# Editing a minibinder against a bacterial acyltransferase

Target acyltransferase: MNIHKFNLIYSHFIKLFLIIFPDSPLVMRFRGWCYSLAMKKCGKNLQVASTAVLRGIENIYCGDNVYIGPNSYIMAREKITIESEVLIAMNCVVVDSNHGKDINANSYRYNRGSQAEIIIGKGSWIAANCVVTSGSNIKPGTLIPPCSVVRKQKD

Starting binder, 90 residues: DGDVSSAADKRLARKIERFLARMLRLAGKDDYKVVSVTKSGNTWTVTFKNSDGDTIIFELMVDADADEDPDDELDPAYLDAVYIAVEKAN

In silico complex, binder last:
């Protein structure tokens, strides 16, 4: 079983066994601790809401005091760095990969596109319903308003 | 503040103000000062201004249990919804 497949199973059981408890700060920190054991690197006091989905956790780096809110979806195929004091609010999507168009099939479904790491700088607050896409480099202390799309800055 | 009257409301208002001030400090915006705090039900509106007249408005839906938490700081787990608006003076 490769590490990615193991972590899919592991994260599934974390969600399954902890869903019966209300999302108090204590429960969220315990869930965060469970996820931190499978992360590439993680600091102290990770909080993860019960409804958050973390995939590819072996490619996620977290600092201290990171909060990942309800219904947020984080999928790391390349590398996602969430620096200390980052607050990811509810319903956010953070994905470091995308499908590209397969010109021969005129479709996207099976074609892997680009992957580029995401960095969310220290103390940044990503408000509700934001999408952070591959290659995004969010500077430290950035306040991102709700319903924003953050993407790689053009050269 | 006109809408913040009960002892419980005042305790929670202080937690919210402290939390938001910390977030602004992390954002390099420690020159902003609170100018109003209002509530409607569980929704809080907190307005900060700096000396240039630039404004940041936070609208937070805060879980009622946040007042009962013994911790002096507002835990983000009690935030059900968050809105941030930034307005330049000119």
């Amino acid at each position: 079983m490769n590490i990615h497949k193991f972590n899919l199973i592991y994260s599934h059981f974390i969600k399954l066994f902890l869903i019966i408890f209300p999302d108090s700060p204590l429960v969220m920190r315990f869930r965060g601790w469970c996820y931190s054991l499978a992360m590439k690197k993680c600091g102290k006091n990770l909080q993860v809401a019960s409804t958050a989905v973390l995939r590819g956790i072996e490619n996620i780096y977290c600092g201290d005091n990171v909060y990942i809110g309800p219904n947020s979806y984080i999928m790391a195929r390349e590398k996602i760095t969430i620096e200390s004091e980052v607050l990811i609010a509810m319903n956010c999507v953070v994905v470091d990969s995308n499908h590209g168009k397969d010109i021969n099939a005129n479709s996207y479904r099976y074609n892997r596109g680009s992957q580029a790491e995401i960095i969310i700088g220290k103390g940044s607050w990503i408000a509700a319903n934001c999408v952070v896409t591959s290659g995004s480099n969010i500077k430290p202390g950035t306040l991102i308003p709700p319903c924003s799309v953050v993407r790689k800055q053009k050269d | 503040d006109g809408d913040v009257s009960s002892a419980a409301d005042k305790r929670l208002a202080r937690k919210i103000e402290r939390f938001l001030a910390r977030m602004l400090r992390l954002a390099g915006k420690d020159d902003y000062k609170v100018v109003s705090v209002t509530k409607s039900g569980n929704t809080w509106t907190v307005t900060f201004k700096n000396s240039d007249g630039d404004t940041i408005i936070f609208e937070l839906m805060v879980d009622a249990d946040a007042d009962e938490d013994p911790d002096d700081e507002l835990d983000p787990a009690y935030l059900d919804a968050v809105y941030i608006a930034v307005e330049k003076a000119n």

The binder's first helix lies across target loop residues Glu85, Leu87, Gly123, Trp125, Gly141 and Leu143, and two binder strands also meet Trp125. A binder loop, Asp75 to Tyr78, reaches target Gln47 and Tyr67 and the helical residues Pro25, Met28 and Arg29. All structures and binding changes here are computed predictions, not laboratory measurements.

## Trial 1: Glu68Asp/Leu79Val

Q: Binder Glu68 has no steady target contact, and Leu79 grazes target Met90. What does shortening both do?

A: Predicted binding is improved, and both edits are kept. Val79 brushes target Trp125. Binder Ala77, Asp80 and Ala81 gain packing on target Tyr67, Met90 and Trp125 respectively, while other contacts disappear, including binder Pro76's backbone hydrogen bond to Tyr67. This reshuffling singles out neither edit.

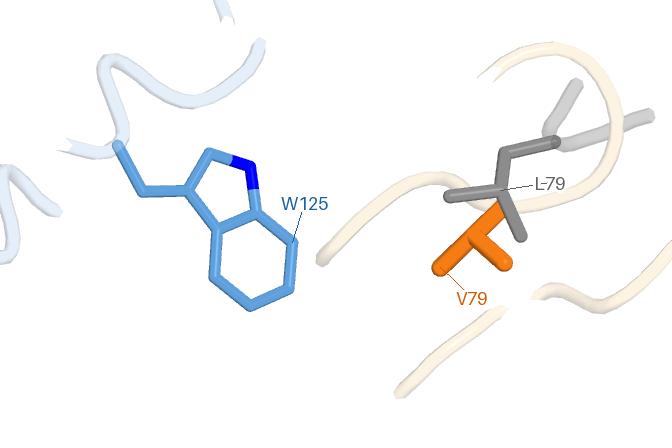
Leu79Val beside target Trp125, with the old side chain gray, the new one orange and the target's residues blue. Throughout, dashed lines are the polar contacts of just the one model drawn; the text follows the consensus of the predictions, so the two can differ.

## Trial 2: Asp80Leu/Tyr83Trp

Q: Binder Asp80 rests on target Met90, and Tyr83 skims target Pro146. How do more hydrophobic replacements fare?

A: Predicted binding is much weaker than for the best design so far, and the binder has no reliable placement. The strand may not accommodate the added bulk.

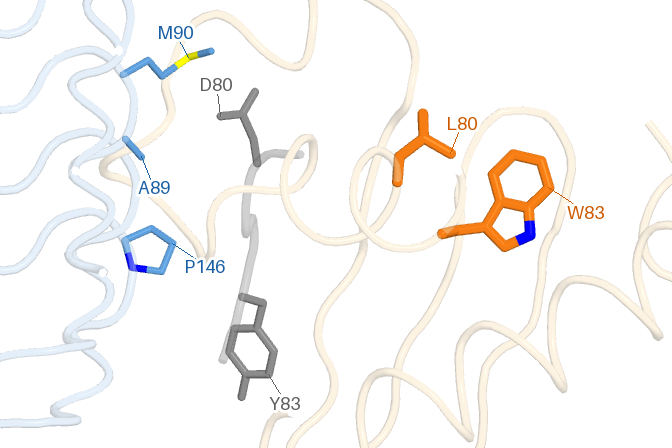
Asp80Leu/Tyr83Trp overlaid on the earlier pose, near target Ala89, Met90 and Pro146.

## Trial 3: Ala27Gln/Val82Phe

Q: Binder Ala27 sits against target Gly141, and Val82 just reaches target Pro146. What if both grow?

A: The modelled interface deteriorates sharply, leaving the docking uncertain. Alanine can approach a glycine closely, so glutamine may crowd it, though phenylalanine could also be responsible.

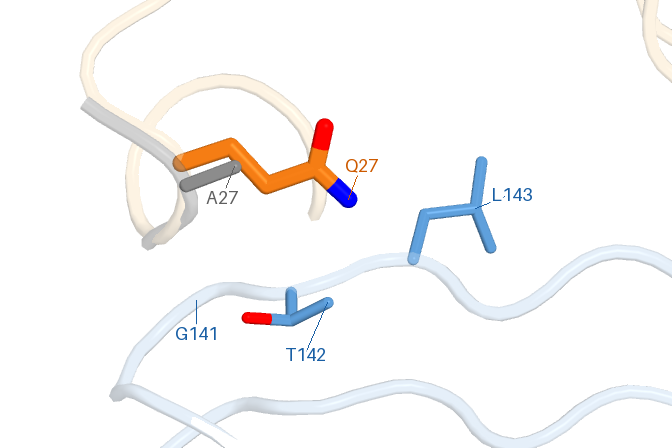
Ala27Gln near target Gly141, Thr142 and Leu143.

## Trial 4: Asp75Gln/Asp80Met

Q: Binder Asp75 forms a salt bridge with target Arg29, hydrogen-bonds to Gln47 and touches Pro25; binder Asp80 meets target Met90. What follows when both become uncharged?

A: The pair is predicted to be strongly deleterious, with no dependable complex. Glutamine can hydrogen-bond but cannot replace the salt bridge, a plausible cost.

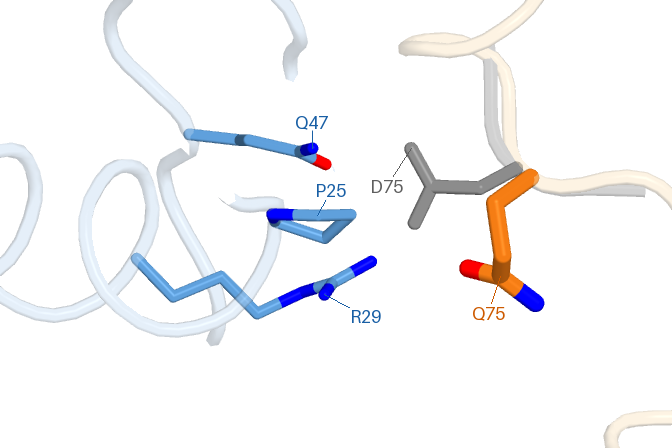
Asp75Gln overlaid on the earlier pose, near target Pro25, Arg29 and Gln47.

## Trial 5: Asp75Met/Ala81Met

Q: What if methionines replace binder Asp75, the partner of target Arg29, and binder Ala81, which lies against target Trp125?

A: Predicted binding is greatly reduced, and the binder's position is unresolved. Losing the charge at 75 is again a suspect, as is crowding beside the tryptophan.

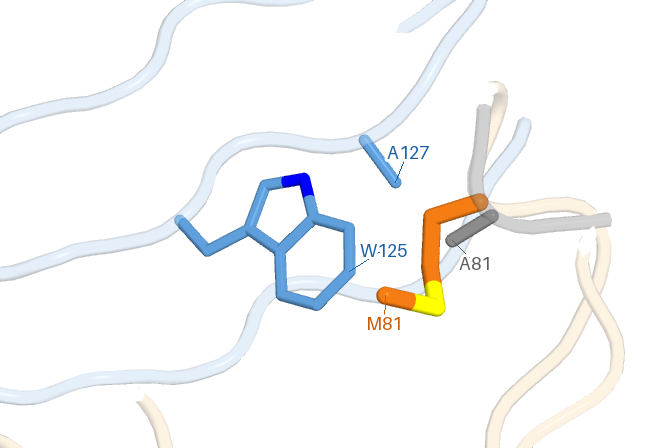
Ala81Met overlaid on the earlier pose, near target Trp125 and Ala127.

## Trial 6: Phe19Tyr

Q: Binder Phe19 packs against target Leu87 and Trp125. What does adding a hydroxyl do?

A: This edit alone makes predicted binding far weaker, with no trustworthy pose. The hydroxyl probably enters a nonpolar spot where it sheds water without finding a hydrogen-bond partner.

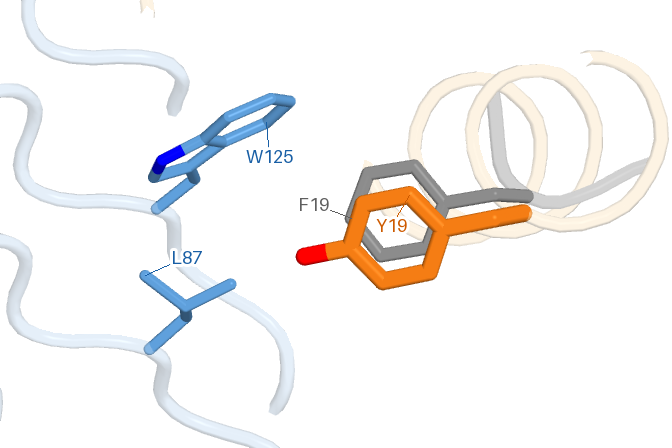
Phe19Tyr beside target Leu87 and Trp125.

## Trial 7: Leu26Gln/Ala77Val

Q: Binder Leu26 covers target Glu85 and Gly123, while binder Ala77 meets target Met28 and Tyr67. What if the first turns polar and the second branches?

A: The modelled interface deteriorates severely, and no clear arrangement emerges. Glutamine may sacrifice nonpolar packing, or valine may not fit alanine's space.

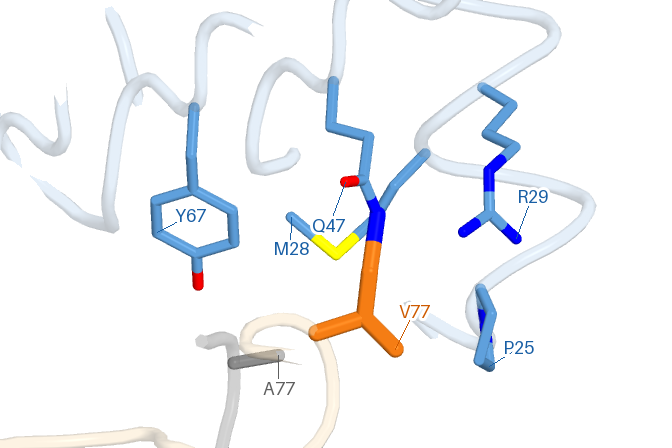
Ala77Val among target Pro25, Met28, Arg29, Gln47 and Tyr67.

## Trial 8: Arg22Met/Pro76Thr

Q: Binder Arg22 forms a salt bridge with target Glu85, and binder Pro76 rests on target Tyr67 and Leu87. How do methionine and threonine compare?

A: Predicted binding is much reduced, with the docking in doubt. The edits remove both a charge pair and a ring that restrains the loop, and either loss could matter.

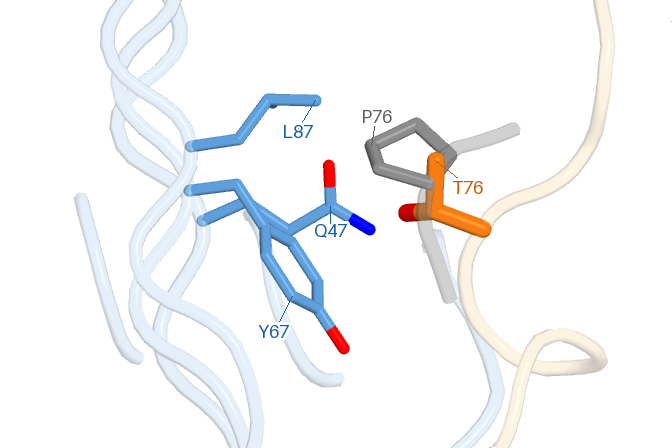
Pro76Thr overlaid on the earlier pose, near target Gln47, Tyr67 and Leu87.

## Trial 9: Leu60Tyr/Tyr78Glu

Q: Binder Leu60 touches target Trp125, and binder Tyr78 lies on target Pro25. What happens when one gains a ring and the other trades its ring for a charge?

A: The combination is predicted to be highly deleterious, giving no credible pose. Tyrosine may crowd Trp125, while glutamate lacks an aromatic face to lay against proline.

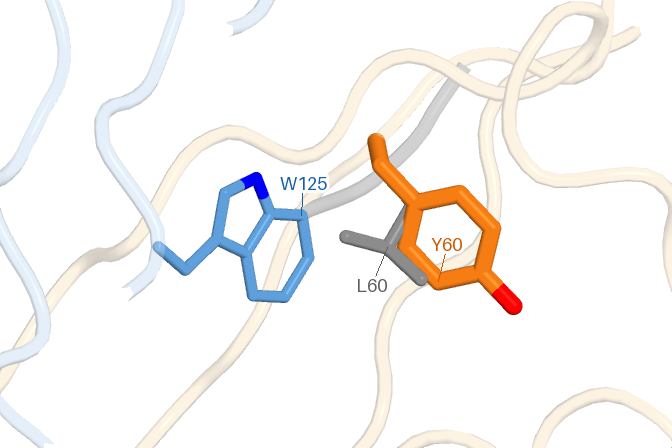
Leu60Tyr overlaid on the earlier pose, beside target Trp125.

## Trial 10: Met23Arg

Q: Binder Met23 packs against target Leu87 and Trp125. What does a charged side chain do here?

A: Predicted binding is stronger, making this the best design so far. Arg23 retains that packing and hydrogen-bonds to the backbone of target Glu85, Gly123 and Ser124. Its hydrocarbon stem apparently stands in for methionine while its tip reaches backbone carbonyls.

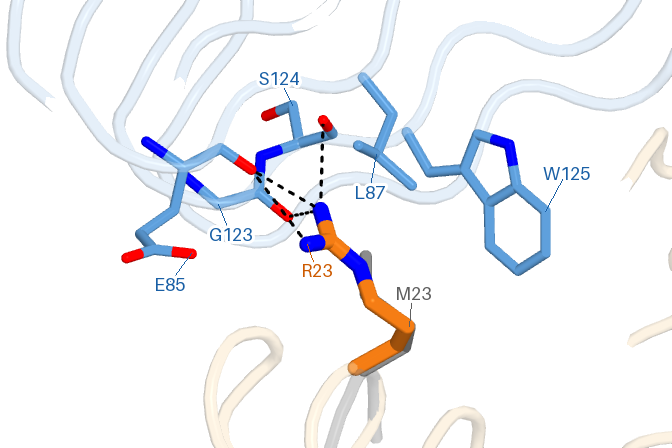
Met23Arg among target Glu85, Leu87, Gly123, Ser124 and Trp125.

## Trial 11: Ala27Thr/Ile84Met

Q: Binder Ala27 and Ile84 contact target Gly141 and Leu143 respectively. How do threonine and methionine fare?

A: Predicted binding is reduced, so the edits are dropped. Both contacts persist, but binder Arg23 loses its hydrogen bond to target Ser124, and binder Leu26 leaves target Gly123. A larger residue at 27 may nudge the helix.

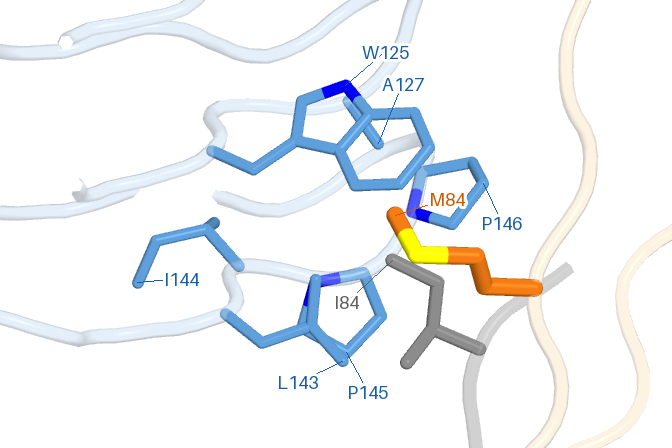
Ile84Met near target Trp125, Ala127 and Leu143 through Pro146.

## Trial 12: Leu20Phe/Arg22Ile

Q: Binder Leu20 leans on target Trp125, and binder Arg22 pairs with target Glu85. What do an aromatic ring and a branched hydrocarbon bring?

A: The modelled interface deteriorates drastically, with no settled placement. Isoleucine cannot form the salt bridge, and phenylalanine may be too large beside Trp125.

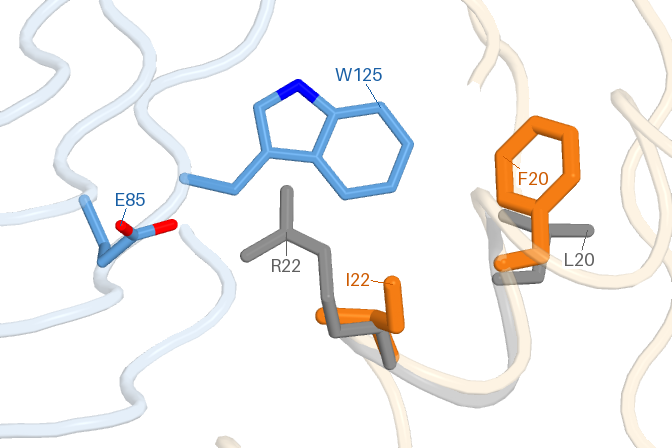
Leu20Phe/Arg22Ile near target Glu85 and Trp125.

## Trial 13: Leu26Asn/Asp80Met

Q: Binder Leu26 lies over target Glu85 and Gly123, while binder Asp80 now only grazes target Met90. What if the first becomes polar and the second nonpolar?

A: Predicted binding is far weaker, and the complex is uncertain. Asparagine may lose leucine's packing, but Asp80Met also appears in trial 4, so the cause is ambiguous.

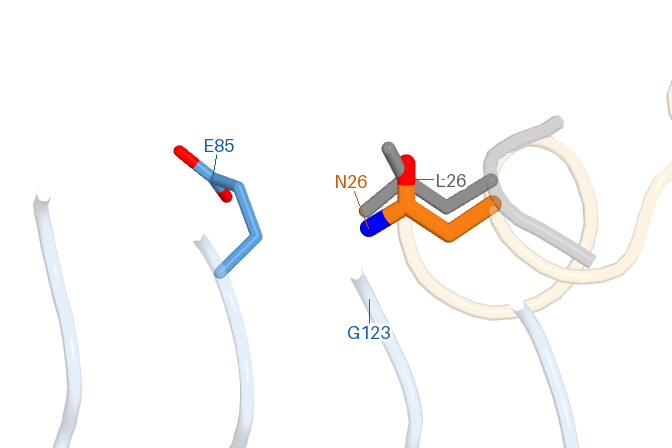
Leu26Asn beside target Glu85 and Gly123.

## Trial 14: Arg23Leu

Q: Binder Arg23 hydrogen-bonds to the target backbone and lies against target Leu87 and Trp125. How does leucine compare?

A: It is predicted to be strongly deleterious, leaving no reliable pose. Lost hydrogen bonds seem only part of the reason, since methionine docks without them. The position probably needs a long, flexible chain, and leucine is shorter and branched.

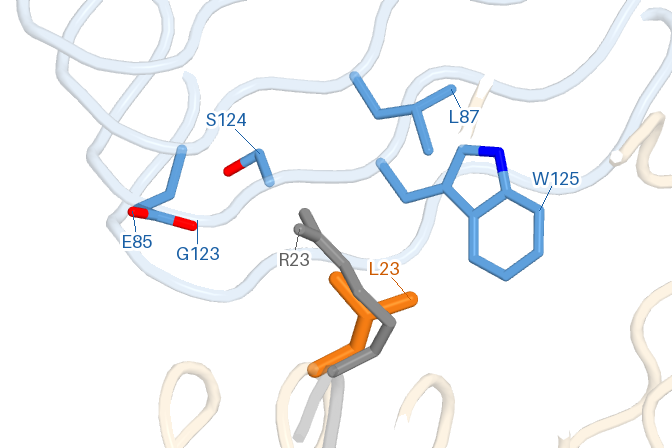
Arg23Leu among target Glu85, Leu87, Gly123, Ser124 and Trp125.

## Trial 15: Leu26Pro/Val79Glu

Q: Binder Leu26 contacts target Glu85 and Gly123, and binder Val79 brushes target Trp125. What do proline and glutamate do?

A: Predicted binding is sharply reduced, with no convincing docking. Proline lacks a backbone hydrogen-bond donor and likely distorts the helix; a charge near Trp125 may add to the cost.

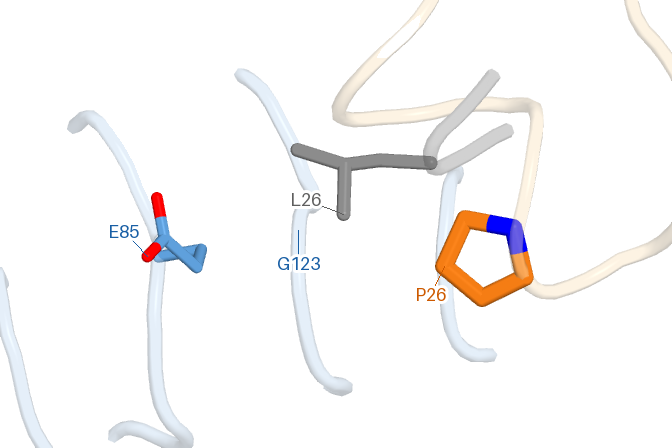
Leu26Pro overlaid on the earlier pose, beside target Glu85 and Gly123.

## Trial 16: Arg22Met

Q: What happens when the only edit is to binder Arg22, the salt-bridge partner of target Glu85?

A: The modelled interface deteriorates greatly, and the binder cannot be placed with confidence. Methionine is long but uncharged, which points to the salt bridge and suggests that its loss contributes in trials 8 and 12.

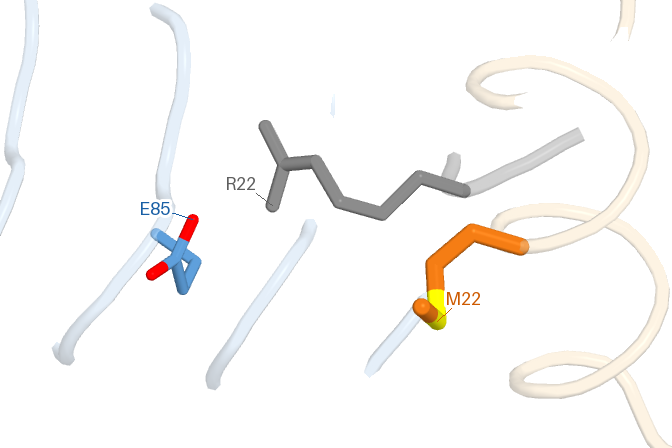
Arg22Met overlaid on the earlier pose, beside target Glu85.

## Trial 17: Pro76Tyr/Ala77Ile

Q: Binder Pro76 sits on target Tyr67 and Leu87, and binder Ala77 touches target Met28. What does enlarging both do?

A: Predicted binding is weaker, and neither edit is kept. Tyr76 retains proline's partners, Ile77 adds target Asp23, Ser24 and Pro25, and binder Ile84 gains target Pro145. These extra contacts do not explain the decline; lost loop rigidity might.

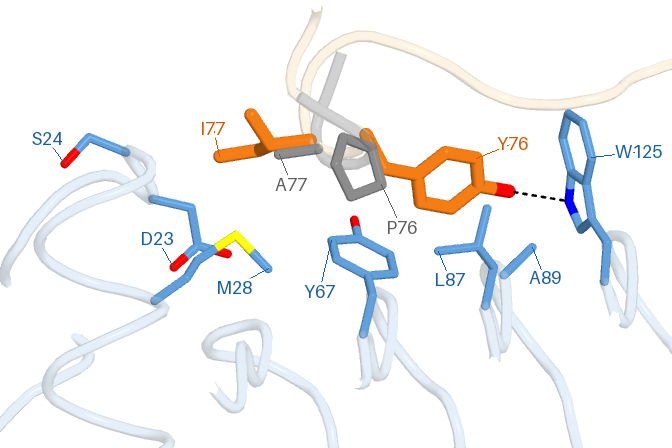
Pro76Tyr/Ala77Ile with target residues including Asp23, Ser24, Met28, Tyr67 and Leu87.

## Trial 18: Val79Leu/Ala81Asn

Q: Binder Val79 skims target Trp125, and binder Ala81 now has no steady contact. What comes of restoring leucine and adding asparagine?

A: The modelled interface improves, and both edits are carried forward. Leu79 lightly touches target Met90 and Trp125, and binder Asn81 just reaches Met90. Such faint contacts neither explain the gain nor show which edit supplies it.

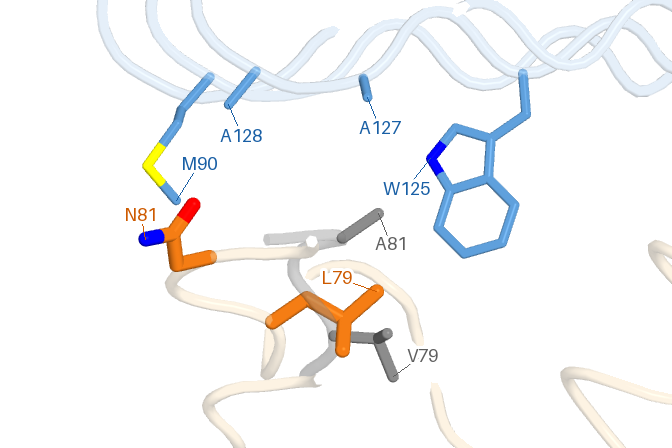
Val79Leu/Ala81Asn near target Met90, Trp125, Ala127 and Ala128.

## What this target wants from a binder

The best design overall comes from trial 18: DGDVSSAADKRLARKIERFLARRLRLAGKDDYKVVSVTKSGNTWTVTFKNSDGDTIIFELMVDADADDDPDDELDPAYLDNVYIAVEKAN

With position 79 back to leucine, it differs from the start by Met23Arg/Glu68Asp/Ala81Asn. Its predicted binding is far stronger than the starting design's, and its interface is modelled with confidence.

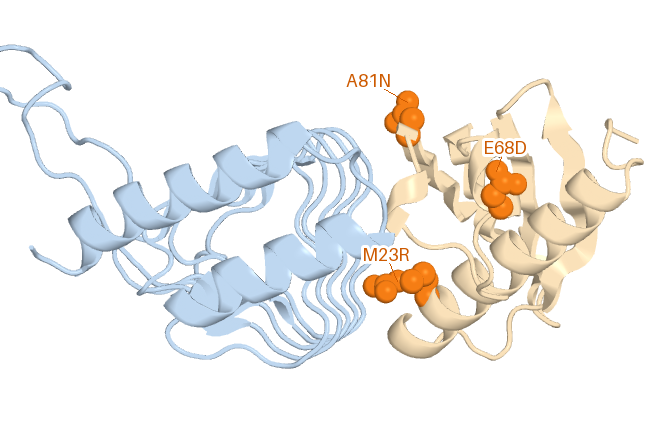
The whole final complex, with the target pale blue, the binder pale orange and side chains that differ from the start as orange spheres.

The predictions favor a nonpolar surround for target Trp125, supplied by binder Phe19, Leu20, Phe58 and Val82. On the binder's helix they favor two arginines: Arg22 to pair with target Glu85, and Arg23 to lie across target Leu87 and Trp125 while bonding to the backbone. Single edits support the choices at 19, 22 and 23, and argue against a hydroxyl on Phe19, an uncharged residue at 22 and leucine at 23.

Paired edits give less certain guidance. They favor nonpolar Leu26 and small Ala27 where the binder's helix passes target glycines, acidic Asp75 opposite target Arg29, and a binder loop of rigid Pro76, small Ala77 and aromatic Tyr78. Large hydrophobic replacements along this loop and the binder's strands are generally disfavored in the predictions, even when they add contacts.